# Side-chain edits in a minibinder directed at a PadR-family regulator

The starting design was a 65-residue minibinder whose two helices and acidic connecting loop lay against a bacterial protein containing a PadR transcription regulator N-terminal domain. All structures and binding outcomes described here were computed rather than measured.

Target sequence: MWWDDSALLGEFEQLVLLALLRLGSGAYGAAIRREIEARAGRRLSTSMAYVTLQRLEAKGLVCSYVGDPTRSRGGRRRKHYLMHDAGRRALVRACRTFTAMAEGLEPELTGAHDA

Starting binder sequence: DSIIEFLEELLEDFEEELREFFEKFDENADDDADADEVDEFLREVEYFFRIIEFLQRQIRELEAQ

Predicted complex (target, then binder):
């Protein structure tokens, strides 16, 4: 059986992982929240972004580190996240599954109505 | 019955407190959130989730009796 459902991702987990890919190394919760809102129009609070990241880390799909202090922020440091290889594999599988199921359905899925 | 109702009220109180805790963090957690503040927030959220899960389990077990 080539399908493995042991790595199923929730909707917000998928959005957070996609945001991590777009932002690259050094992504932090508020940046991830803003990326999701700007790209997908989905409202997600910063608190929910960090809670989602915590869940992903507990699953071994991301890891975190504390960045260097900066003078522009009074010596404050951000908590940054990086996607683990396992997280990338889970995300790729989810995207491939969705793409395969959606193939040929673009007229229905774009919401276009005949005028 | 009265024990289940008490636990349900307590659960609702903790859920409301958690919601308020999220809102407070979000008011202050713009680009300026420090890593220590994030870590403290996540520790407190874990605490709330543990209590809520415990209460939900107790209610389910009592309802199954």
């Amino acid at each position: 059986m080539w399908w493995d459902d042991s790595a199923l991702l929730g909707e917000f987990e998928q959005l957070v992982l996609l945001a991590l890919l777009r932002l690259g190394s050094g992504a932090y919760g508020a940046a991830i929240r803003r990326e999701i809102e700007a790209r997908a129009g989905r409202r997600l609070s910063t608190s929910m972004a960090y809670v989602t990241l915590q869940r992903l880390e507990a699953k071994g799909l991301v890891c975190s580190y504390v960045g260097d202090p900066t003078r522009s922020r009074g010596g404050r440091r951000r908590k940054h996240y990086l996607m683990h290889d396992a997280g990338r594999r889970a995300l790729v599988r989810a995207c491939r599954t969705f793409t395969a199921m959606a193939e040929g359905l673009e007229p229905e899925l774009t919401g276009a109505h005949d005028a | 019955d009265s024990i289940i109702e008490f636990l349900e009220e307590l659960l609702e109180d903790f859920e409301e407190e958690l919601r308020e805790f999220f809102e407070k963090f979000d008011e202050n957690a713009d680009d300026d959130a420090d890593a220590d503040e994030v870590d403290e927030f996540l520790r407190e959220v874990e605490y709330f989730f543990r209590i809520i899960e415990f209460l939900q389990r107790q209610i389910r077990e009592l309802e199954a009796q």

In the binder's first helix, Phe22 and Phe25 rested on the target helix bearing Ser47, Met48, Tyr50 and Val51, while Asp26 hydrogen-bonded to target Ser45, Thr46 and Ser47. Val38, Phe41, Leu42 and Phe49, from the binder's second helix, covered much of the same surface. The binder's loop ran alongside target Arg73, Arg76, Arg77 and Arg78, and binder Asp39 formed a salt bridge with target Lys79.

## Round 1: D32T, D36T and D39V

Relative to the starting design, D32T, D36T and D39V greatly weakened the predicted association. The variant could not be placed reliably on the target. Binder Asp32 had made backbone hydrogen bonds to target Arg73 and Arg76, Asp36 had grazed target Arg77, and Asp39 had paired with target Lys79. Removing so much negative charge beside a basic surface was plausibly responsible.

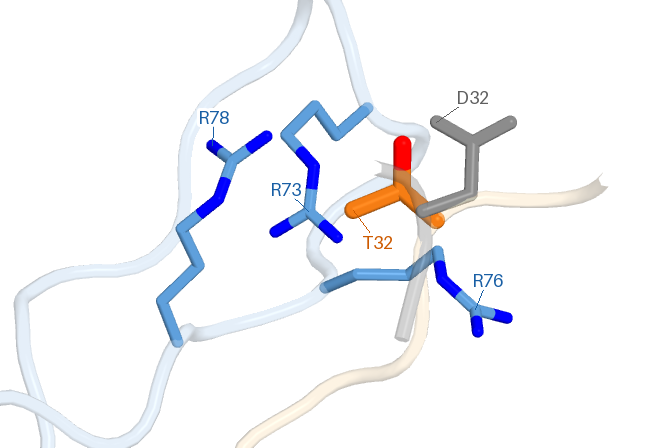
D32T overlaid on the earlier pose, with the old side chain gray, the new one orange, and target Arg73, Arg76 and Arg78 blue. These views use one predicted model apiece and draw its polar contacts as dashes; the text goes by what most predictions agree on, which may be fewer bonds.

## Round 2: F22Q, D26Y and A35Q

The variant carrying F22Q, D26Y and A35Q was predicted to bind far worse than the starting design, and no dependable complex emerged. Binder Ala35 had fitted against target Val66 and Lys79, its backbone bonded to that of target Arg77. Larger residues may have crowded this site and the hydrogen bonds of binder Asp26, although the loss of the Phe22 ring could not be assessed separately.

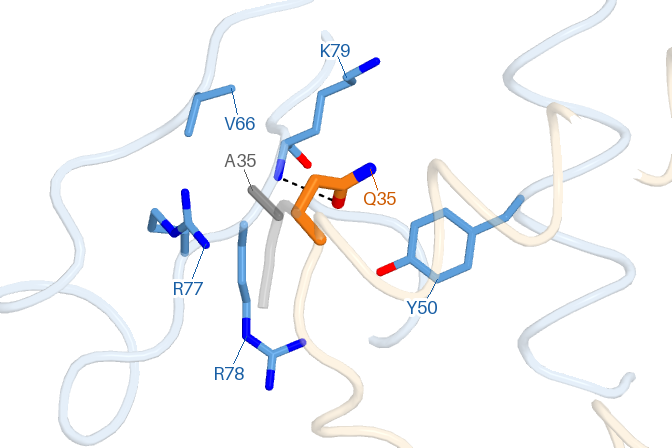
A35Q beside target Tyr50, Val66, Arg77, Arg78 and Lys79.

## Round 3: F22Q, D31N and E37D

When F22Q, D31N and E37D were introduced, predicted binding was essentially unchanged, and the starting design was retained. Binder Gln22 kept contact with target Ser47 but lost Met48 and Val51. Salt bridges from binder positions 31 and 37 to target Arg34 and Arg76 disappeared, while binder Asp32 gained one with target Arg78. The lost contacts were apparently dispensable or compensated.

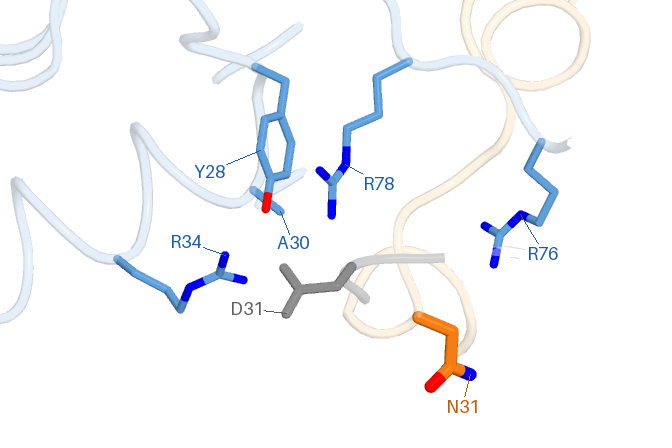
D31N near target Ala30, Arg34, Arg76 and Arg78.

## Round 4: A33D, F41T and L42T

Together, A33D, F41T and L42T appeared highly detrimental to predicted binding, leaving the binder's placement uncertain. Binder Phe41 and Leu42 had between them covered target Ser47, Tyr50, Val51 and Gln54. Short threonines probably covered this surface poorly, but the new charge at binder position 33, whose backbone had bonded to target Arg73, may also have contributed.

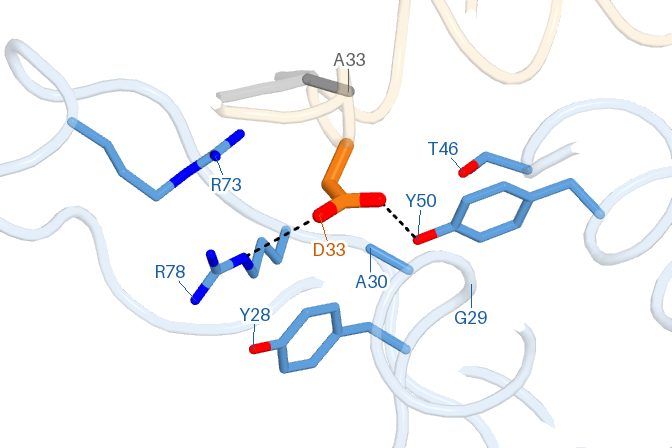
A33D among target Ala30, Thr46, Tyr50, Arg73 and Arg78.

## Round 5: F22M and L42Q

The F22M and L42Q edits helped predicted binding, and this variant became the current lead. Binder Leu42 had simply packed against target Tyr50, Val51 and Gln54. Gln42 stayed against target Gln54 and hydrogen-bonded to the target's Tyr50 backbone, Lys79 and Tyr81, suggesting that an amide, which both donates and accepts hydrogen bonds, suited this polar site. Binder Met22 retained packing on target Ser47 and Met48, and neither edit was tested alone.

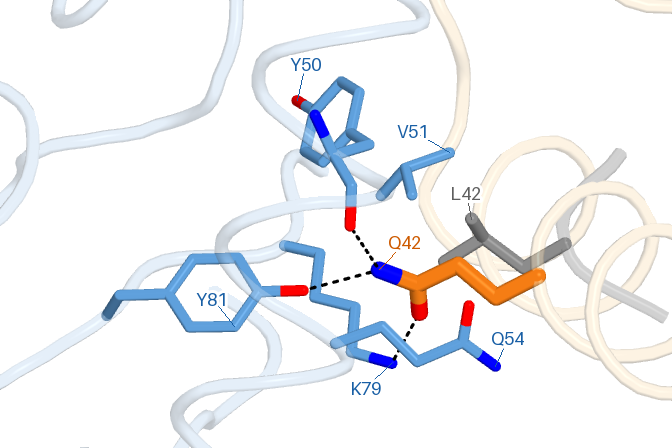
L42Q with target Tyr50, Val51, Gln54, Lys79 and Tyr81.

## Round 6: K24S, D31P and Q56I

Relative to the current lead, K24S, D31P and Q56I did not appreciably alter the predicted association and were not kept. Binder positions 24 and 56 had no stable target contact before or after. Proline at binder position 31 gave up salt bridges to target Arg33 and Arg34, which suggested that these pairings contributed little.

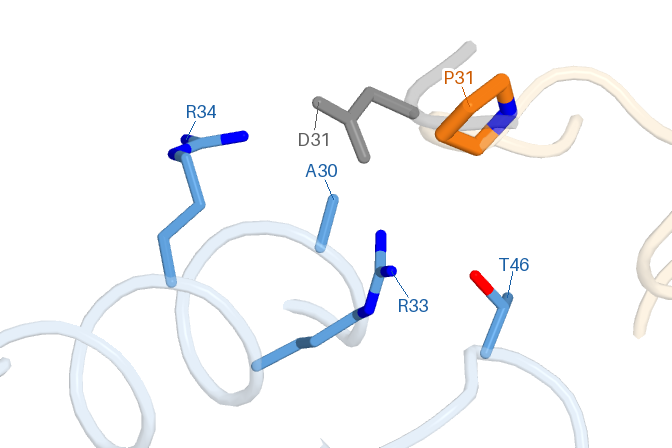
D31P near target Ala30, Arg33, Arg34 and Thr46.

## Round 7: D26S and F41L

The variant with D26S and F41L was predicted to bind worse than the current lead. Binder Ser26 still hydrogen-bonded to target Ser47 but no longer to Ser45 or the Thr46 backbone. Binder Leu41 likewise kept target Ser47 while losing Tyr50 and Val51. Each smaller side chain thus did only part of its predecessor's work, and either could explain the decline.

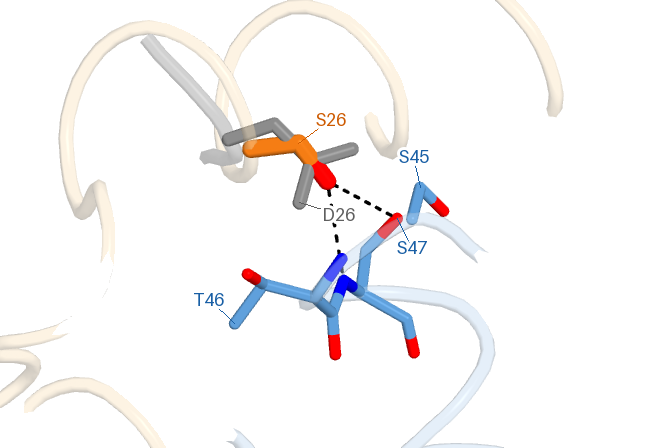
D26S beside target Ser45, Thr46 and Ser47.

## Round 8: R19M, D32N and Q42A

Introducing R19M, D32N and Q42A into the current lead weakened computed binding. Binder Asn32 preserved the backbone hydrogen bonds but, being neutral, lost the salt bridges to target Arg73 and Arg78. Binder Ala42 lacked the amide that had engaged target Tyr50, Lys79 and Tyr81. These losses were likelier causes than the edit at binder position 19, which made no lasting target contact.

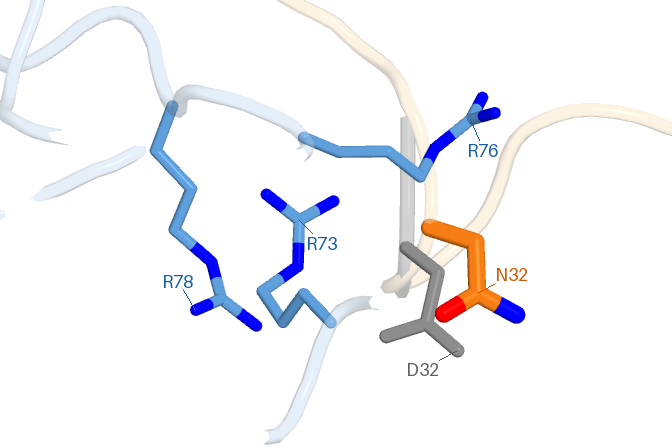
D32N with target Arg73, Arg76 and Arg78.

## Round 9: E15Q, A33P and E46K

E15Q, A33P and E46K appeared beneficial to predicted binding, and all were carried forward in the new current lead. Whereas binder Ala33 had only brushed target Arg73 and Arg77, Pro33 packed against target Thr46 and Tyr50, and its ring may also have stiffened the loop. Binder position 15 remained out of steady contact, and position 46 still only grazed target Gln54. The contacts therefore pointed to the proline, although its effect was not isolated.

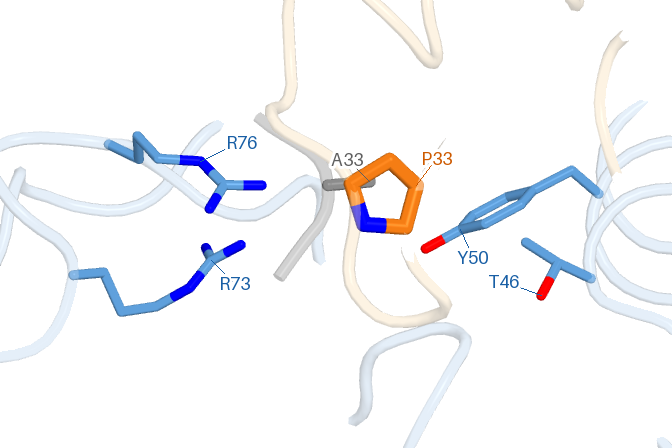
A33P among target Thr46, Tyr50, Arg73 and Arg76.

## Round 10: R19Y and D32W

The R19Y and D32W edits hurt predicted binding. Binder Trp32 lay against target Tyr28 and Arg78, but forfeited the salt bridges to target Arg73 and Arg78 and the backbone bond to Arg76. Binder Pro33 also lost target Thr46, while binder Tyr19 found no stable partner. Aromatic packing seemed a poor substitute for charge in this region.

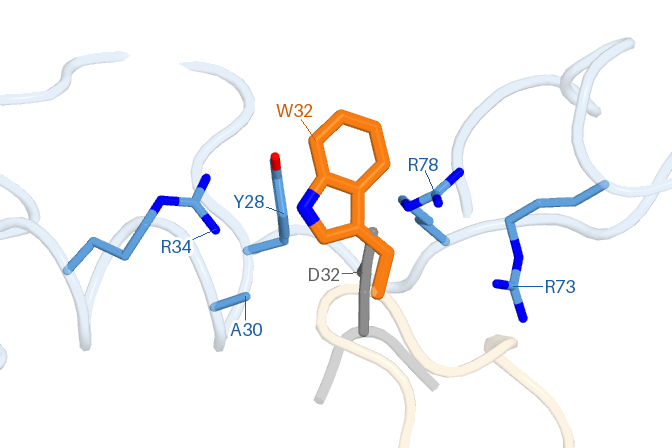
D32W near target Tyr28, Ala30, Arg73 and Arg78.

## Round 11: R19L and D31P

R19L and D31P left the predicted association about the same, so the current lead stood. Binder Leu19 reached target Met1 and Trp3, where arginine had made no steady contact. Binder Pro31 added a backbone hydrogen bond to target Arg33, but binder Asp34 lost its bond to the target Arg77 backbone. The new contacts brought no evident net benefit.

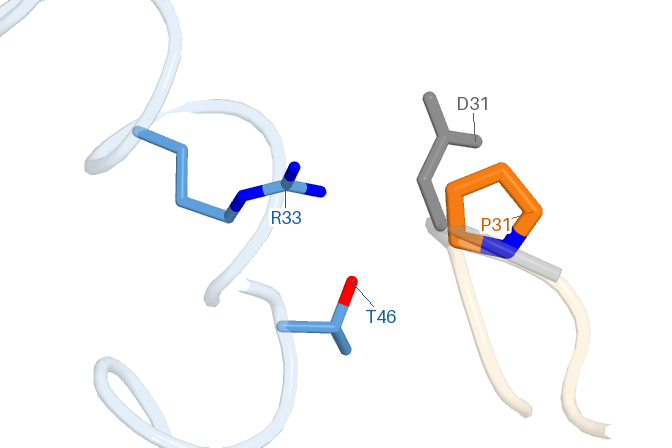
D31P beside target Arg33 and Thr46.

## Round 12: D26G, D30Y and V38S

The variant combining D26G, D30Y and V38S was predicted to bind far worse, with no reliable bound arrangement. In the current lead, binder Asp26 bonded to target Ser45 and Ser47, Asp30 paired with target Arg76, and Val38 rested on target Tyr50 and Lys79. The edits removed side chains serving separate parts of the interface, so their costs may have accumulated.

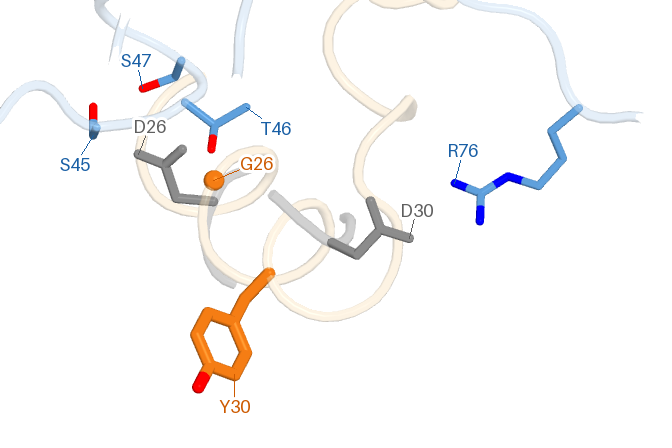
D26G and D30Y overlaid on the earlier pose, with target Ser45, Thr46, Ser47 and Arg76.

## Round 13: R19D, P33L and I52E

When R19D, P33L and I52E were introduced, modelled binding weakened. Binder Leu33 retained target Tyr50 and gained a backbone bond to target Arg73, but lost the proline's contact with target Thr46. A looser loop was one possible cause. Binder Asp19 and Glu52 made no persistent target contacts, so any effect of theirs went unexplained.

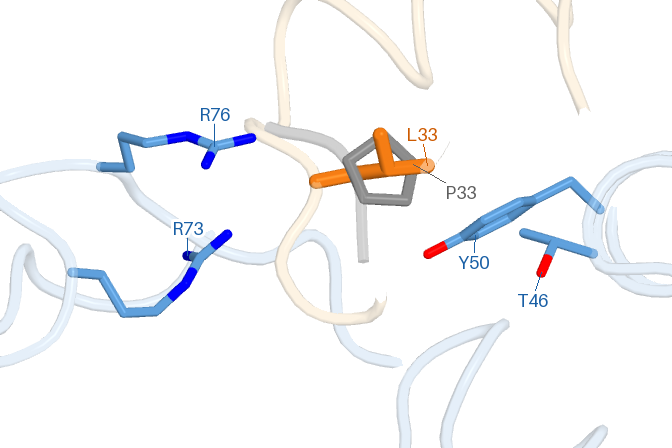
P33L with target Thr46, Tyr50, Arg73 and Arg76.

## Round 14: M22A and Q42K

M22A and Q42K appeared severely detrimental to predicted binding. Binder Ala22 scarcely reached target Ser47, whereas methionine had covered target Ser47, Met48 and Val51. Binder Lys42 formed a salt bridge with target Glu57 but lost the glutamine's hydrogen bonds and brought positive charge close to target Lys79. Repulsion probably compounded the lost bonding and packing.

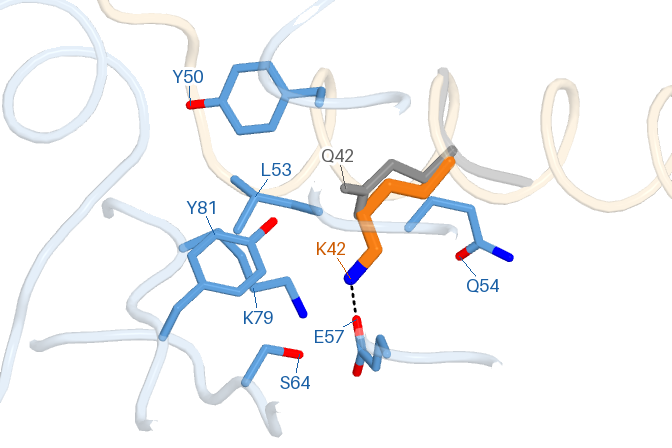
Q42K among target Tyr50, Gln54, Glu57, Lys79 and Tyr81.

## Round 15: M22G, D32S and Q42A

The M22G, D32S and Q42A edits hurt predicted binding. Binder Gly22 offered a backbone bond to target Ser47 in place of the methionine's packing. Binder Ser32 hydrogen-bonded to target Arg73 and Arg78 but could form no salt bridges, and binder Ala42 merely skimmed target Gln54. Any of these truncations could have contributed.

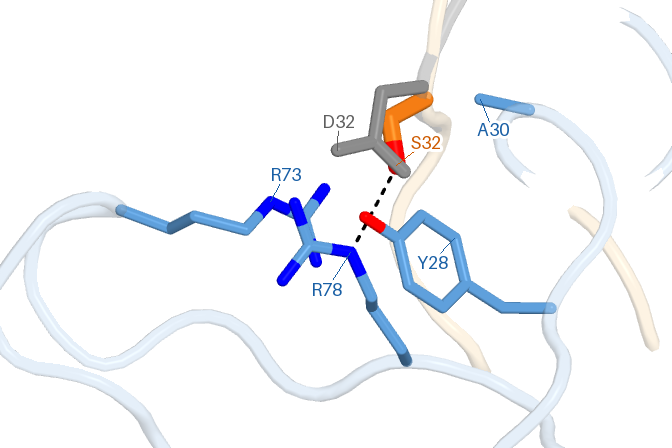
D32S near target Tyr28, Ala30, Arg73 and Arg78.

## Round 16: L18T, F25Y and D39E

Relative to the current lead, L18T, F25Y and D39E weakened the predicted association. Binder Tyr25 still lay on target Thr46 and Ser47, Glu39 still paired with target Lys79, and position 18 remained without steady target contact. Apart from binder Pro33 losing target Thr46, the contacts offered little explanation.

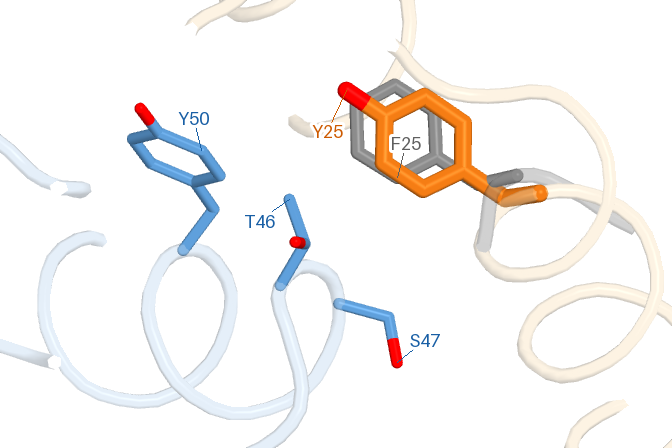
F25Y beside target Thr46, Ser47 and Tyr50.

## Round 17: D26Q, P33V and Q42H

The variant bearing D26Q, P33V and Q42H was predicted to bind far worse. Binder Gln26 bonded to the target backbone but no longer to the Ser45 and Ser47 side chains, and binder Val33 lost the packing on target Thr46 and Tyr50. Binder His42 kept the hydrogen bond to target Tyr81 without those to Tyr50 and Lys79. Polarity alone seemed insufficient where side-chain geometry differed.

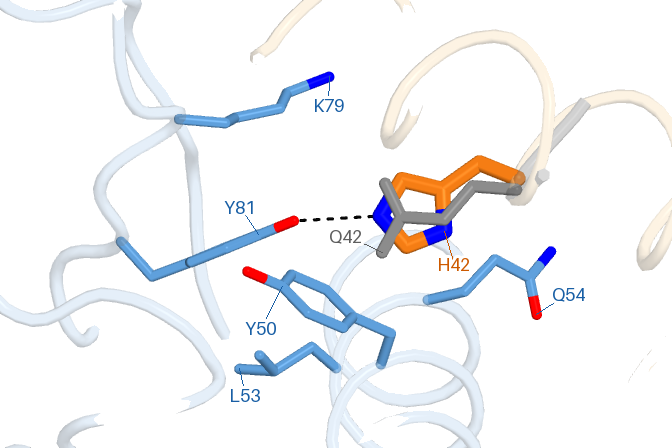
Q42H with target Tyr50, Leu53, Gln54, Lys79 and Tyr81.

## Round 18: D34E, F41Y and Q42F

Introducing D34E, F41Y and Q42F greatly weakened predicted binding and left no trustworthy model of the complex. Binder Asp34 had bonded to the target Arg77 backbone, and Phe41 had covered target Ser47, Tyr50 and Val51. Every replacement was larger, and phenylalanine could not reproduce the side-chain hydrogen bonds of binder Gln42, so crowding and lost bonding were both plausible.

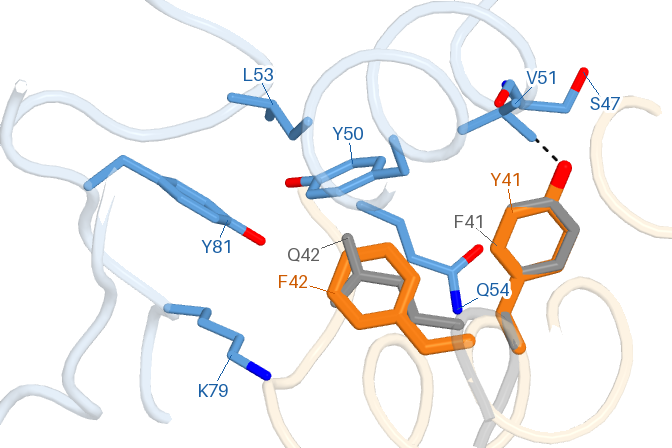
Q42F and F41Y near target Ser47, Tyr50, Val51, Gln54, Lys79 and Tyr81.

## Round 19: D26Q, D34F and Q42R

D26Q, D34F and Q42R appeared strongly detrimental to predicted binding, and the variant could not be positioned with confidence. The edits removed binder aspartates that had engaged target Ser45, Ser47 and Arg77. Arginine at binder position 42 may also have repelled target Lys79, as proposed for lysine.

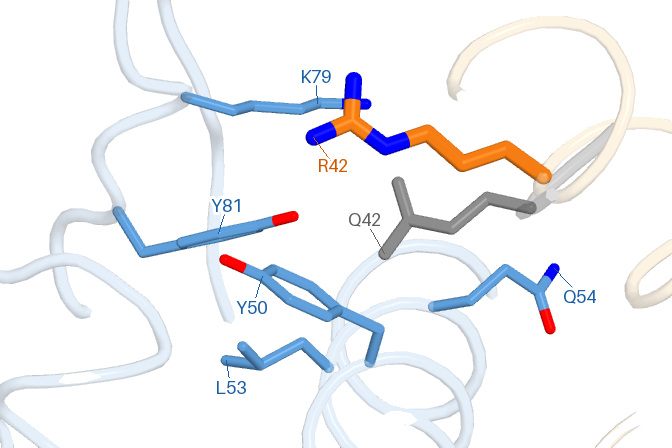
Q42R overlaid on the earlier pose, with target Tyr50, Gln54, Lys79 and Tyr81.

## The resulting design and the target's preferences

The best design arose in round 9 and carried E15Q, F22M, A33P, L42Q and E46K. It was predicted to bind far better than the starting design, with a confidently modelled interface.

Final binder sequence: DSIIEFLEELLEDFQEELREFMEKFDENADDDPDADEVDEFQREVKYFFRIIEFLQRQIRELEAQ

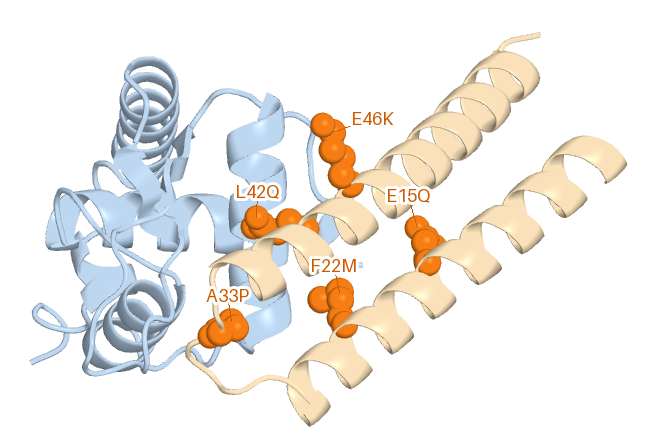
The final complex, with the target pale blue, the binder pale orange and side chains differing from the start as orange spheres.

Because edits always came in groups, preferences at single positions remained inferences. The predictions favored binder Asp26 for hydrogen bonding at target Ser45 and Ser47, and binder Gln42 for linking target Tyr50, Lys79 and Tyr81. They also favored acidic binder residues facing the target's basic surface, notably Asp32 at target Arg73 and Arg78 and Asp39 at target Lys79. Nonpolar packing came from compact Pro33 and Ala35 and from Met22, Phe25, Val38 and Phe41 of the binder, whereas its position 31 tolerated substitution.

The predictions disfavored combinations that replaced binder Asp26, Asp32, Pro33 or Phe41, trimmed position 22 to alanine or glycine, or made position 42 small, aromatic or positively charged. Overall, they favored nonpolar cover over the target helix, bordered by closely fitted hydrogen-bonding groups and an acidic loop.